# Redesigning a nanobody against 6-carboxy-5,6,7,8-tetrahydropterin synthase

The target is 6-carboxy-5,6,7,8-tetrahydropterin synthase: MYQLAICRDFIAQHYLVGGDWGAENQRHSHHYRVEIQIEHDRLDSHGYLIDIVDLENALSAVIERFKDVTLNDLSEFDGLNPSLEHFARIIHEGLQSRLDFGEQKLIVKLWENERDWAGYRE

The starting nanobody, numbered sequentially along its chain, is: QVQLQESGGGLVQPGGSLRLSCAASGSSISLYSVGWYRQAPGKQREPVAISAVSGSTSYAEPVKGRFTISRDNAQNKVYLQMNSLKPEDTAVYYCWLKRPGEPESSWGQGTQVTVSS

Backbone model:
């Protein structure tokens, strides 16, 4: 399998709903790091997986939607706690809507601090 | 490895302004993502603003439009211009930096900002 990865950092806020979570029920900021990984068993005729510039542009556009806001206010999170797991899937969906990955596997990994992450893949 | 020293904190009235400065030594800040975190009493440390090594900036929603992060690579300094300050901005503010892909961040010792009504 060939692999390619790119990363971005951004800040967003969230709060938990649907229970008594104490301080987590209050709006707070996270420094997110998102890593996008592409996997495939073949390269194109030029020896590449996907055009990395296209991938970087798509990721930047997805992040512009989510950075600097409170995630709870976005329609992608209607009826959802803005957990790291939900957010990873929502980023994955945002990338799929902007680029055709064909048969290549798209993997999203998302950190909310230096240690803790969640991922999404099909 | 990299040493960070904050300055510019203090007591200010609501609606006032402060400019925080962070002097870095031991390496050029041009190699790092840099930023500011804050910690209010009884709360966890939270990010306020980042200037990524890529050149993009990002802000926590409550400070967006009021705070501006900047860097001066020639002087090896990071700044946080804080305008329209509110009591809820009261916290210890920490300078932070990290090279992408490395496991450890560097932190300053913090500078107190107090916004009193």
């Amino acid at each position: 399998m060939y692999q390619l990865a790119i990363c971005r950092d951004f800040i967003a806020q969230h709060y938990l709903v649907g229970g008594d979570w104490g301080a987590e029920n209050q709006r707070h900021s996270h420094h997110y790091r998102v890593e996008i990984q592409i996997e495939h068993d073949r390269l194109d005729s030029h020896g590449y997986l996907i055009d990395i510039v296209d991938l970087e542009n798509a990721l930047s556009a997805v992040i512009e939607r989510f950075k600097d806001v409170t995630l709870n206010d976005l329609s992608e999170f209607d009826g959802l706690n803005p957990s790291l797991e939900h957010f990873a899937r929502i980023i994955h969906e945002g990338l799929q809507s902007r680029l055709d990955f064909g048969e290549q596997k798209l993997i999203v990994k998302l950190w909310e601090n230096e240690r803790d992450w969640a991922g999404y893949r099909e | 490895q990299v040493q960070l020293q904050e300055s510019g904190g203090g007591l200010v009235q609501p609606g006032g302004s402060l400019r925080l400065s962070c002097a870095a030594s031991g390496s050029s800040i041009s190699l790092y993502s840099v930023g500011w975190y804050r910690q209010a009493p009884g709360k966890q440390r939270e990010p306020v603003a980042i200037s990524a090594v890529s050149g993009s900036t990002s802000y926590a929603e409550p400070v967006k439009g009021r705070f501006t992060i900047s860097r001066d690579n020639a002087q090896n300094k990071v700044y946080l211009q804080m305008n329209s300050l509110k009591p809820e901005d009261t916290a210890v503010y920490y300078c932070w930096l990290k090279r992408p892909g490395e496991p450890e961040s560097s932190w300053g010792q913090g500078t107190q900002v107090t916004v009193s009504s």

All structures and binding changes described here are computational predictions, not experimental observations.

## Round 1: S105L

In the starting design, our first template, Ser105 of the nanobody's CDR3 hydrogen-bonds to Glu114 in a target loop. With leucine there, predicted binding is stronger, and S105L is carried forward.

Leu105 rests against the target's His31 and Glu114, and its backbone provides a hydrogen bond to Glu114. Elsewhere, the nanobody's Tyr37 settles against His31 and its Lys98 forms a salt bridge with the target's Asp9, while a few other contacts fade. The benefit probably comes from covering the histidine ring with a nonpolar side chain.

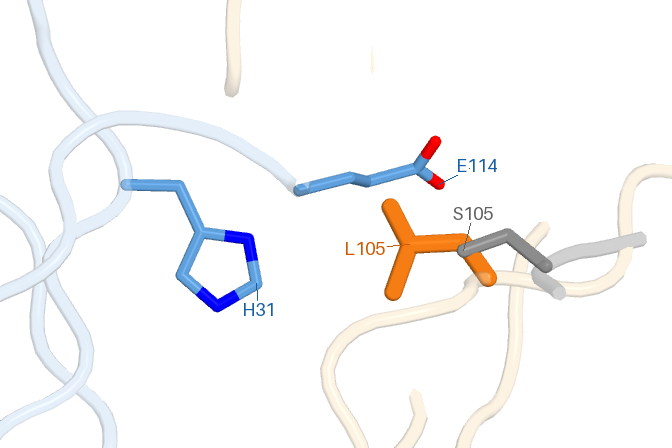
S105L beside the target's His31 and Glu114, with the old side chain in gray, the new one in orange and target residues in blue. These views use one predicted model apiece and draw its polar contacts as dashes; the description keeps to bonds found in a majority of the models.

## Round 2: E102Q

Glu102, also in CDR3, only grazes the target's Arg33. Swapping the acid for its amide gives a predicted loss, and the template keeps glutamate.

Gln102 grazes the same arginine, so the contacts do not explain the difference.

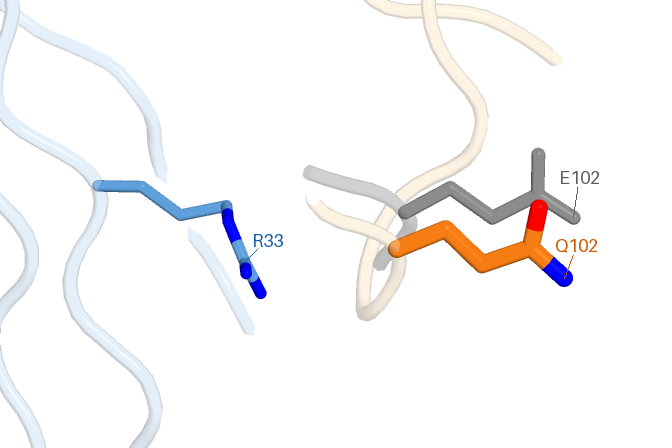
E102Q with the target's Arg33.

## Round 3: E104T

Glu104 of CDR3 makes only marginal contact with the target's Glu114. With threonine in its place, predicted binding is essentially unchanged, and the mutation is not kept.

Thr104 does lean against Glu114. Removing an acid near another acid sounds helpful, but these two may have been too loosely associated for repulsion to matter.

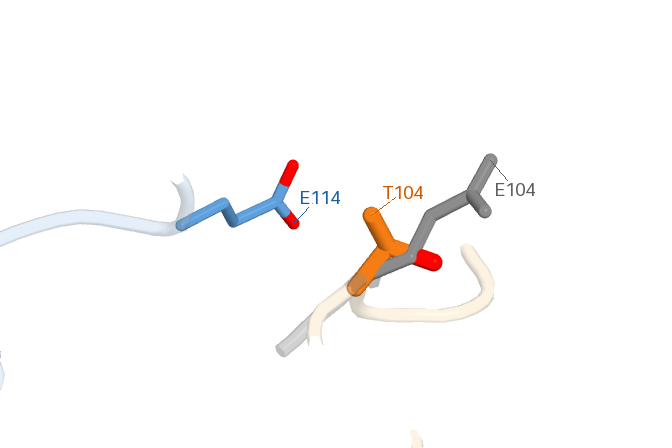
E104T with the target's Glu114.

## Round 4: K98R

Lys98 in CDR3 lies against the target's Asp9 and forms a salt bridge with it, close to the like charge of the target's Arg33. With arginine, the modelled interaction gets stronger, and K98R joins the template.

Arg98 keeps the salt bridge and now contacts Arg33 as well. Its flat guanidinium group can pair with a carboxylate while lying alongside another arginine, which may offset the repulsion. The nanobody's Ser33 also gains a hydrogen bond to Asp9, and its Ser56 gains one to Glu64 on a target helix. In exchange, its Pro47 loses some packing and Leu105 gives up its backbone hydrogen bond, so the gain may reflect a wider resettling of the interface.

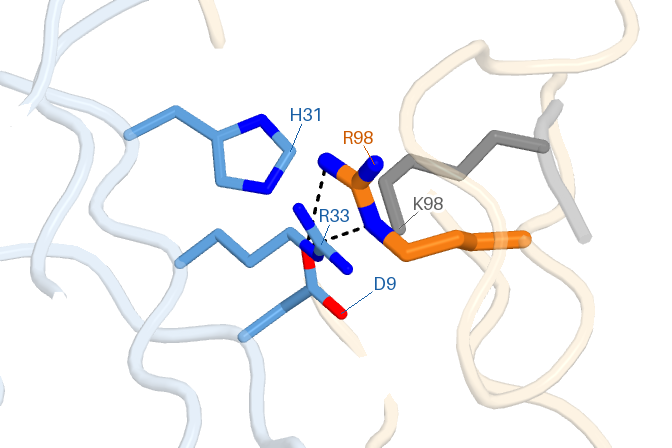
K98R with the target's Asp9, His31 and Arg33.

## Round 5: S58G

Ser58 in CDR2 sits against the target's Ile11 and hydrogen-bonds to that residue's backbone and to the target's Asp68. With glycine, predicted binding is much weaker, so serine stays.

Gly58 hardly reaches either residue. The likely cost is the loss of a small polar group fitted between the target's strand and its neighbouring loop, perhaps compounded by a more flexible backbone.

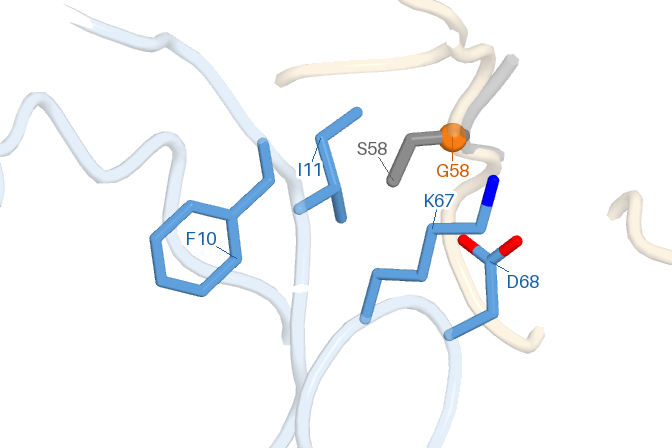
S58G with the target's Phe10, Ile11, Lys67 and Asp68.

## Round 6: V53I

Val53 in CDR2 has no persistent contact with the target. Enlarging it to isoleucine leaves the modelled interaction about where it was, and the template retains valine.

Ile53 makes no lasting contact either, so the extra carbon apparently has nothing to bury itself against.

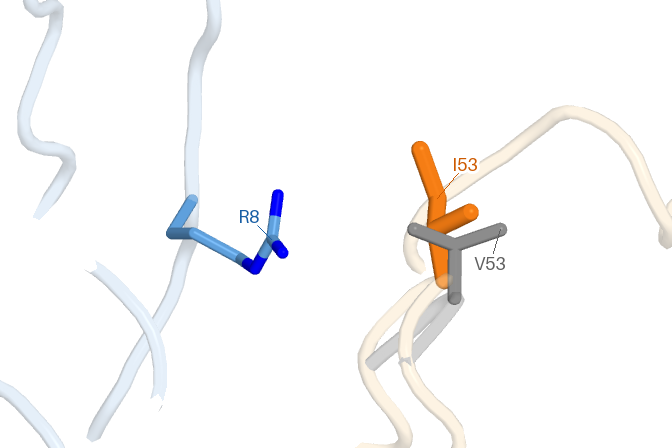
V53I with the target's Arg8.

## Round 7: S58P

This round puts proline in place of the nanobody's Ser58, which bonds to the target's Ile11 backbone and Asp68. The result is a large predicted loss, and the mutation is dropped.

The variant has no reliable docked arrangement, so there are no new contacts to read. Proline lacks both the hydroxyl and the backbone NH, and its ring could distort a stretch where the flanking Thr57 and Tyr59 make backbone hydrogen bonds to the target.

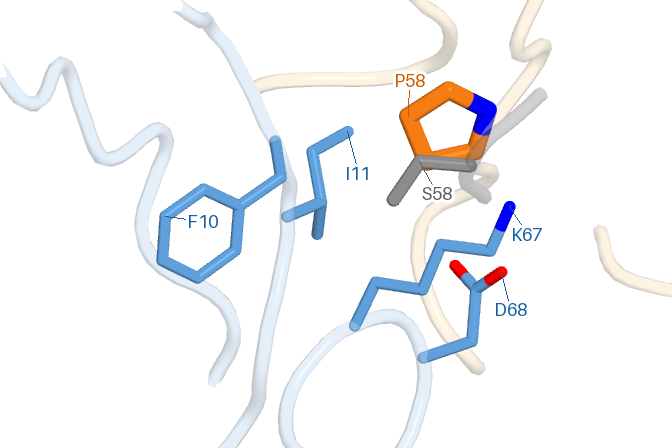
S58P with the target's Phe10, Ile11, Lys67 and Asp68.

## Round 8: S33R

Ser33 in CDR1 nestles against the target's Asp9 and hydrogen-bonds to it. With arginine here, the modelled interaction gets much weaker, and the template is unchanged.

No convincing complex emerges. Although arginine complements aspartate in charge, Asp9 is already paired with the nanobody's Arg98, and a long side chain probably cannot fit where serine did.

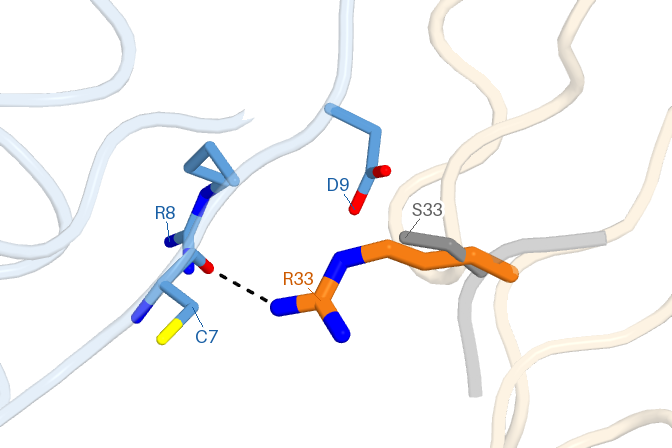
S33R with the target's Cys7, Arg8 and Asp9.

## Round 9: S58E

Glutamate now replaces the nanobody's Ser58, the partner of the target's Ile11 and Asp68. Predicted binding is weaker, and serine is retained.

Glu58 keeps the hydrogen bond to the Ile11 backbone and touches the target's Phe10, Lys67 and Asp68, but no longer bonds to Asp68. The nanobody's Ser33, Ser56 and Thr57 also lose their hydrogen bonds to Asp9, Glu64 and Lys67, respectively. This suggests that accommodating a longer side chain pushes its surroundings out of register.

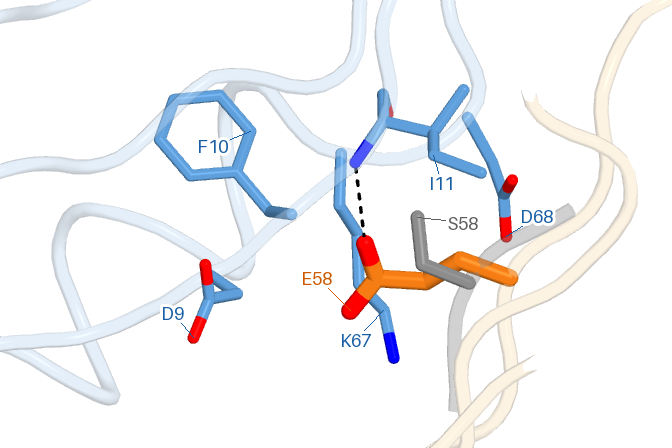
S58E with the target's Asp9, Phe10, Ile11, Lys67 and Asp68.

## Round 10: L105P

In the present template, Leu105 of CDR3 rests on the target's His31. Proline here brings a predicted loss, so leucine stays.

Pro105 has no sustained contact with the target, and the nanobody's Arg98 loses its packing against Asp9. Proline probably lacks the reach to cover His31, and its rigid backbone may also reshape CDR3.

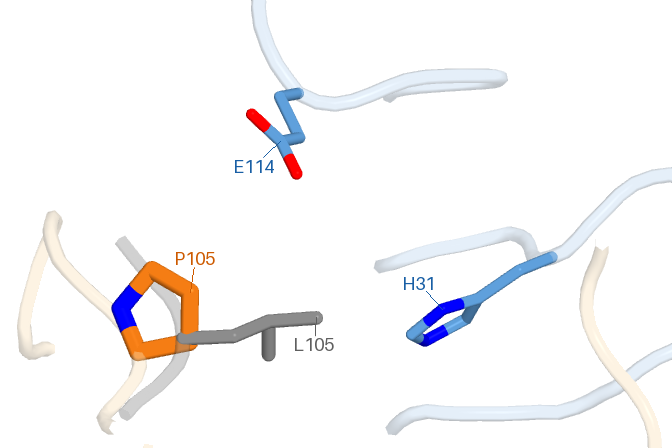
L105P with the target's His31 and Glu114.

## Round 11: I50W

Ile50 in CDR2 lies across the target's Asp9, Phe10, Ile11 and His31, on the strands at the centre of the interface. With tryptophan, predicted binding is far weaker, and the mutation is discarded.

The variant cannot be placed on the target with confidence. Isoleucine presumably fills this space already, and a rigid indole would hold the two surfaces apart.

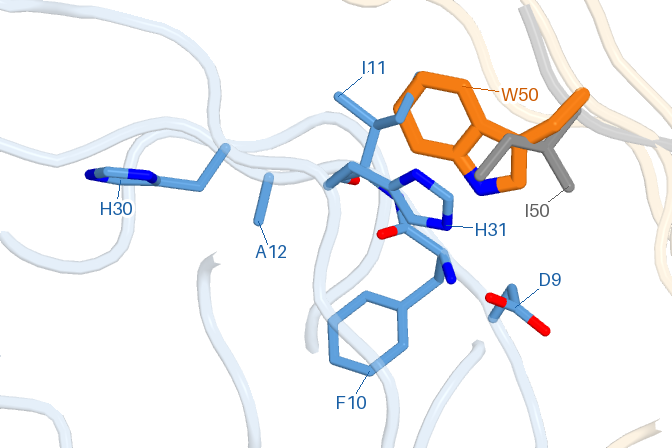
I50W, laid onto the template's pose, with the target's Asp9, Phe10, Ile11, Ala12, His30 and His31.

## Round 12: A52D

Ala52 in CDR2 just brushes the target's Asp9. Substituting aspartate yields a predicted gain, and A52D becomes part of the template.

Asp52 contacts the target's Arg8 and Asp9 and forms a salt bridge with Arg8, while the nanobody's Leu105 regains its packing against Glu114. Alanine had no way to engage the arginine, and the new charge pair probably outweighs any cost of sitting near Asp9.

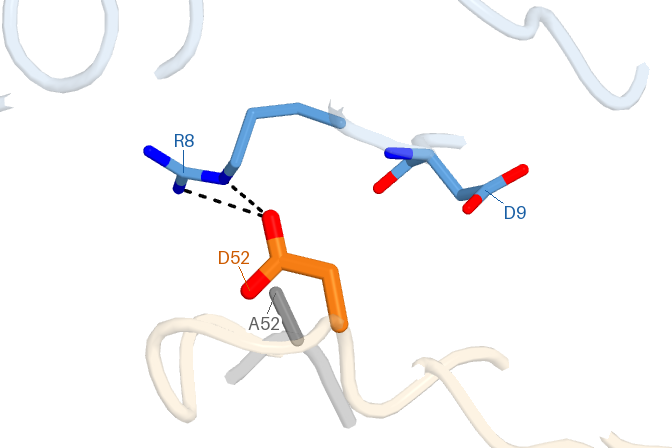
A52D with the target's Arg8 and Asp9.

## Round 13: S58N

In the updated template, the nanobody's Ser58 hydrogen-bonds to the target's Ile11 backbone and fits against Ile11 and Lys67. Asparagine produces a large predicted loss and is not adopted.

Asn58 preserves those contacts, touches the target's Phe10 and bonds to its Asp68, and the nanobody's Trp107 picks up a hydrogen bond to Glu114. These contacts do not account for the result. Strain from the larger side chain is one possibility, and clearly a richer set of contacts does not guarantee a better prediction.

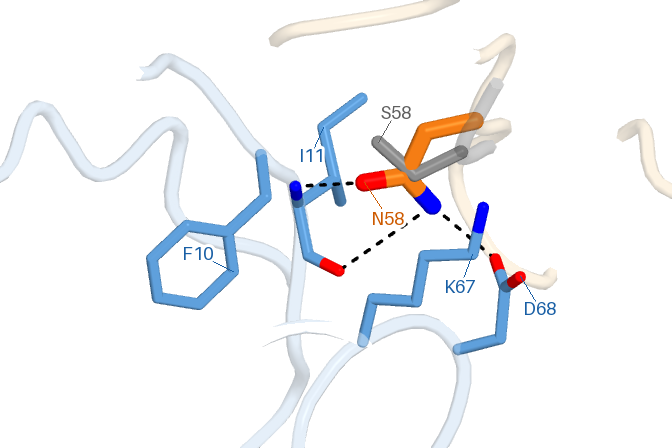
S58N with the target's Phe10, Ile11, Lys67 and Asp68.

## Round 14: S33K

Lysine takes the place of Ser33, the CDR1 residue hydrogen-bonded to the target's Asp9. The modelled interaction gets much weaker, and the template keeps serine.

As with arginine, no dependable binding geometry is found. Both residues are long and positive, so these rounds cannot separate crowding from repulsion by nearby arginines.

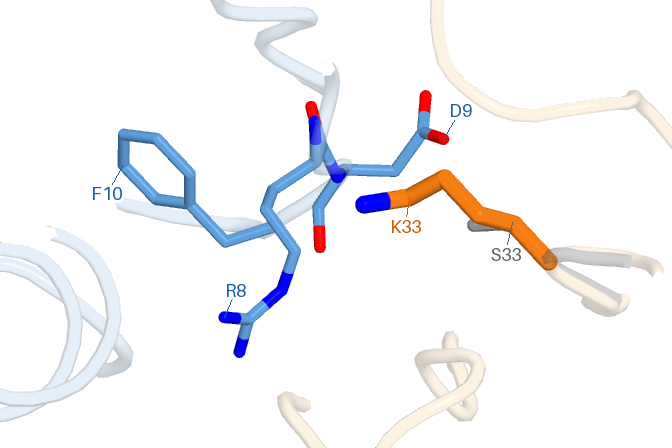
S33K, laid onto the template's pose, with the target's Arg8, Asp9 and Phe10.

## Round 15: E102S

Glu102 of CDR3, in glancing contact with the target's Arg33, is shortened to serine. There is no appreciable predicted change, and glutamate remains.

Ser102 makes a backbone hydrogen bond to Arg33, without net benefit. That bond might compensate for the missing acid, but since neutral serine is tolerated, charge alone is an incomplete explanation for the loss with glutamine.

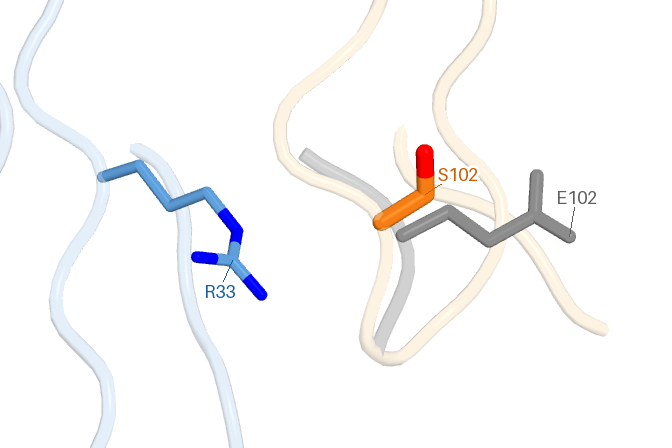
E102S with the target's Arg33.

## Round 16: S58G

Glycine is tried at the nanobody's position 58 in the template carrying Asp52, where serine contacts the target's Ile11 and Lys67. Predicted binding is weaker, though the drop is less severe than in round 5, and serine stays.

Gly58 only skims the target's Ile11 and Asp68, and the nanobody's Lys64 loses its packing against Asp68. Meanwhile, Asp52 gains a hydrogen bond to the target's Asp9 backbone, at the price of bringing the two acids close, and Leu105 recovers its backbone bond to Glu114. The extra anchoring may cushion the loss of serine.

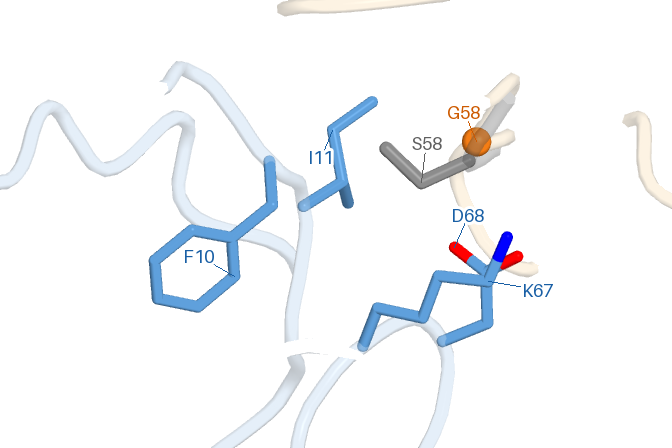
S58G with the target's Phe10, Ile11, Lys67 and Asp68.

## Round 17: S54A

Ser54 in CDR2 hydrogen-bonds to the target's Arg8. With alanine, predicted binding holds about level, and the mutation is not carried forward.

Ala54 simply rests against the arginine. The hydroxyl seems dispensable, perhaps because the nanobody's Asp52 already supplies a polar partner for Arg8.

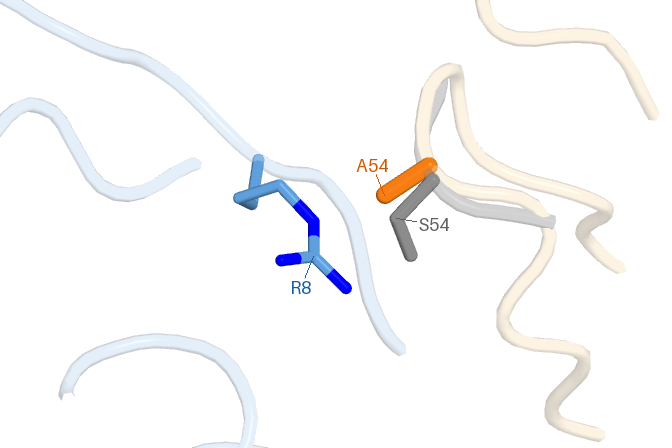
S54A with the target's Arg8.

## Round 18: S58I

Isoleucine replaces the nanobody's Ser58, which is bonded to the target's Ile11 backbone and tucked against Lys67. A large predicted loss follows, leaving the template as it is.

The variant has no trustworthy placement on the target. A branched hydrocarbon probably crowds the site and offers no side-chain hydrogen bond. Together with glycine, proline, glutamate and asparagine, it points to a position that needs both serine's size and its polarity.

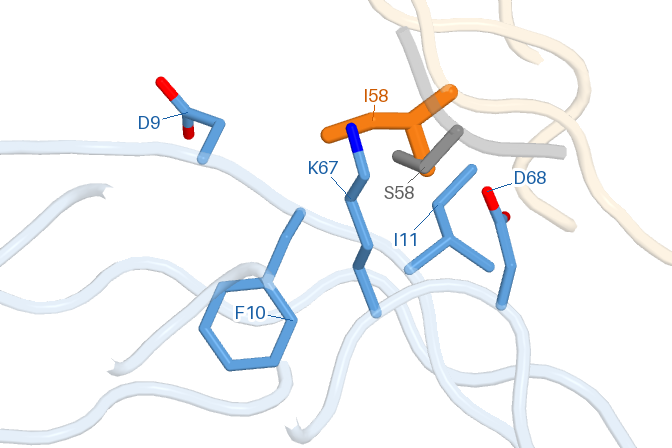
S58I with the target's Asp9, Phe10, Ile11, Lys67 and Asp68.

## Round 19: L105Y

Leu105 in CDR3 lies against the target's His31 and Glu114. With tyrosine, the modelled interaction gets weaker, so leucine is kept.

Tyr105 touches the same residues, and the contacts offer no clear explanation. A flexible aliphatic side chain may simply fit this surface better than a rigid ring.

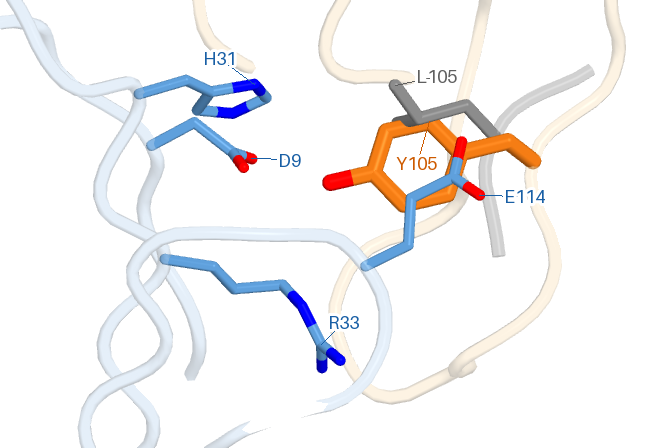
L105Y with the target's Asp9, His31, Arg33 and Glu114.

## The final design

The best design of the run carries A52D+K98R+S105L: QVQLQESGGGLVQPGGSLRLSCAASGSSISLYSVGWYRQAPGKQREPVAISDVSGSTSYAEPVKGRFTISRDNAQNKVYLQMNSLKPEDTAVYYCWLRRPGEPELSWGQGTQVTVSS

Its predicted binding is much stronger than that of the starting nanobody, and its interface is modelled with confidence. Each mutation was added separately and gave a predicted gain over the template of its round.

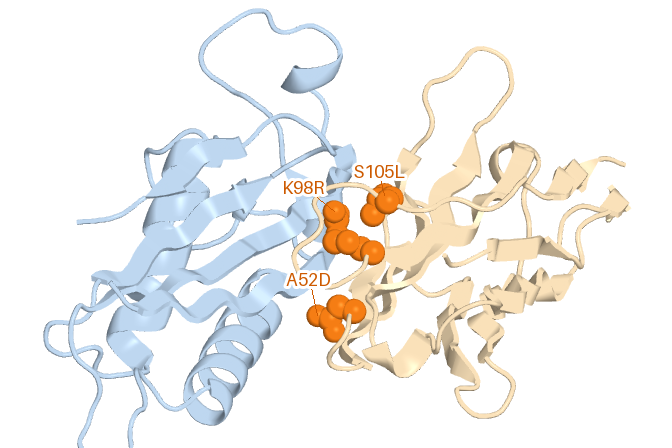
The whole final complex, with the target in pale blue, the nanobody in pale orange and the side chains that differ from the start as orange spheres.

## What this target wants from a binder

The predictions favor a binder that lies closely over the target's strand from Arg8 to Ile11 and the neighbouring His31. On the nanobody, Ile50 provides a medium-sized hydrophobic centre, and Tyr37, Pro47, Trp96 and Leu105 gather around His31. At position 105, leucine does better than serine, proline or tyrosine.

Around this centre, the predictions favor specifically placed charges: aspartate at nanobody position 52 for the target's Arg8, and arginine rather than lysine at 98 for its Asp9. They also favor serine at 33, bonding to Asp9, and at 58, bonding to the Ile11 backbone. The nanobody's Ser56, Thr57, Tyr59 and Lys64 hold the target's Glu64, Lys67 and Asp68, and its Glu61 pairs with Arg27, although these positions were not varied.

The mutations to avoid are long cationic side chains at nanobody position 33, tryptophan at 50 and every replacement tried at 58. Positions 53, 54, 102 and 104 offer no predicted gain with the residues tested, and glutamine at 102 brings a predicted loss. Overall, the predictions favor keeping the snugly fitted residues intact and improving the contacts to the target's Arg8, Asp9 and His31 from positions that have room.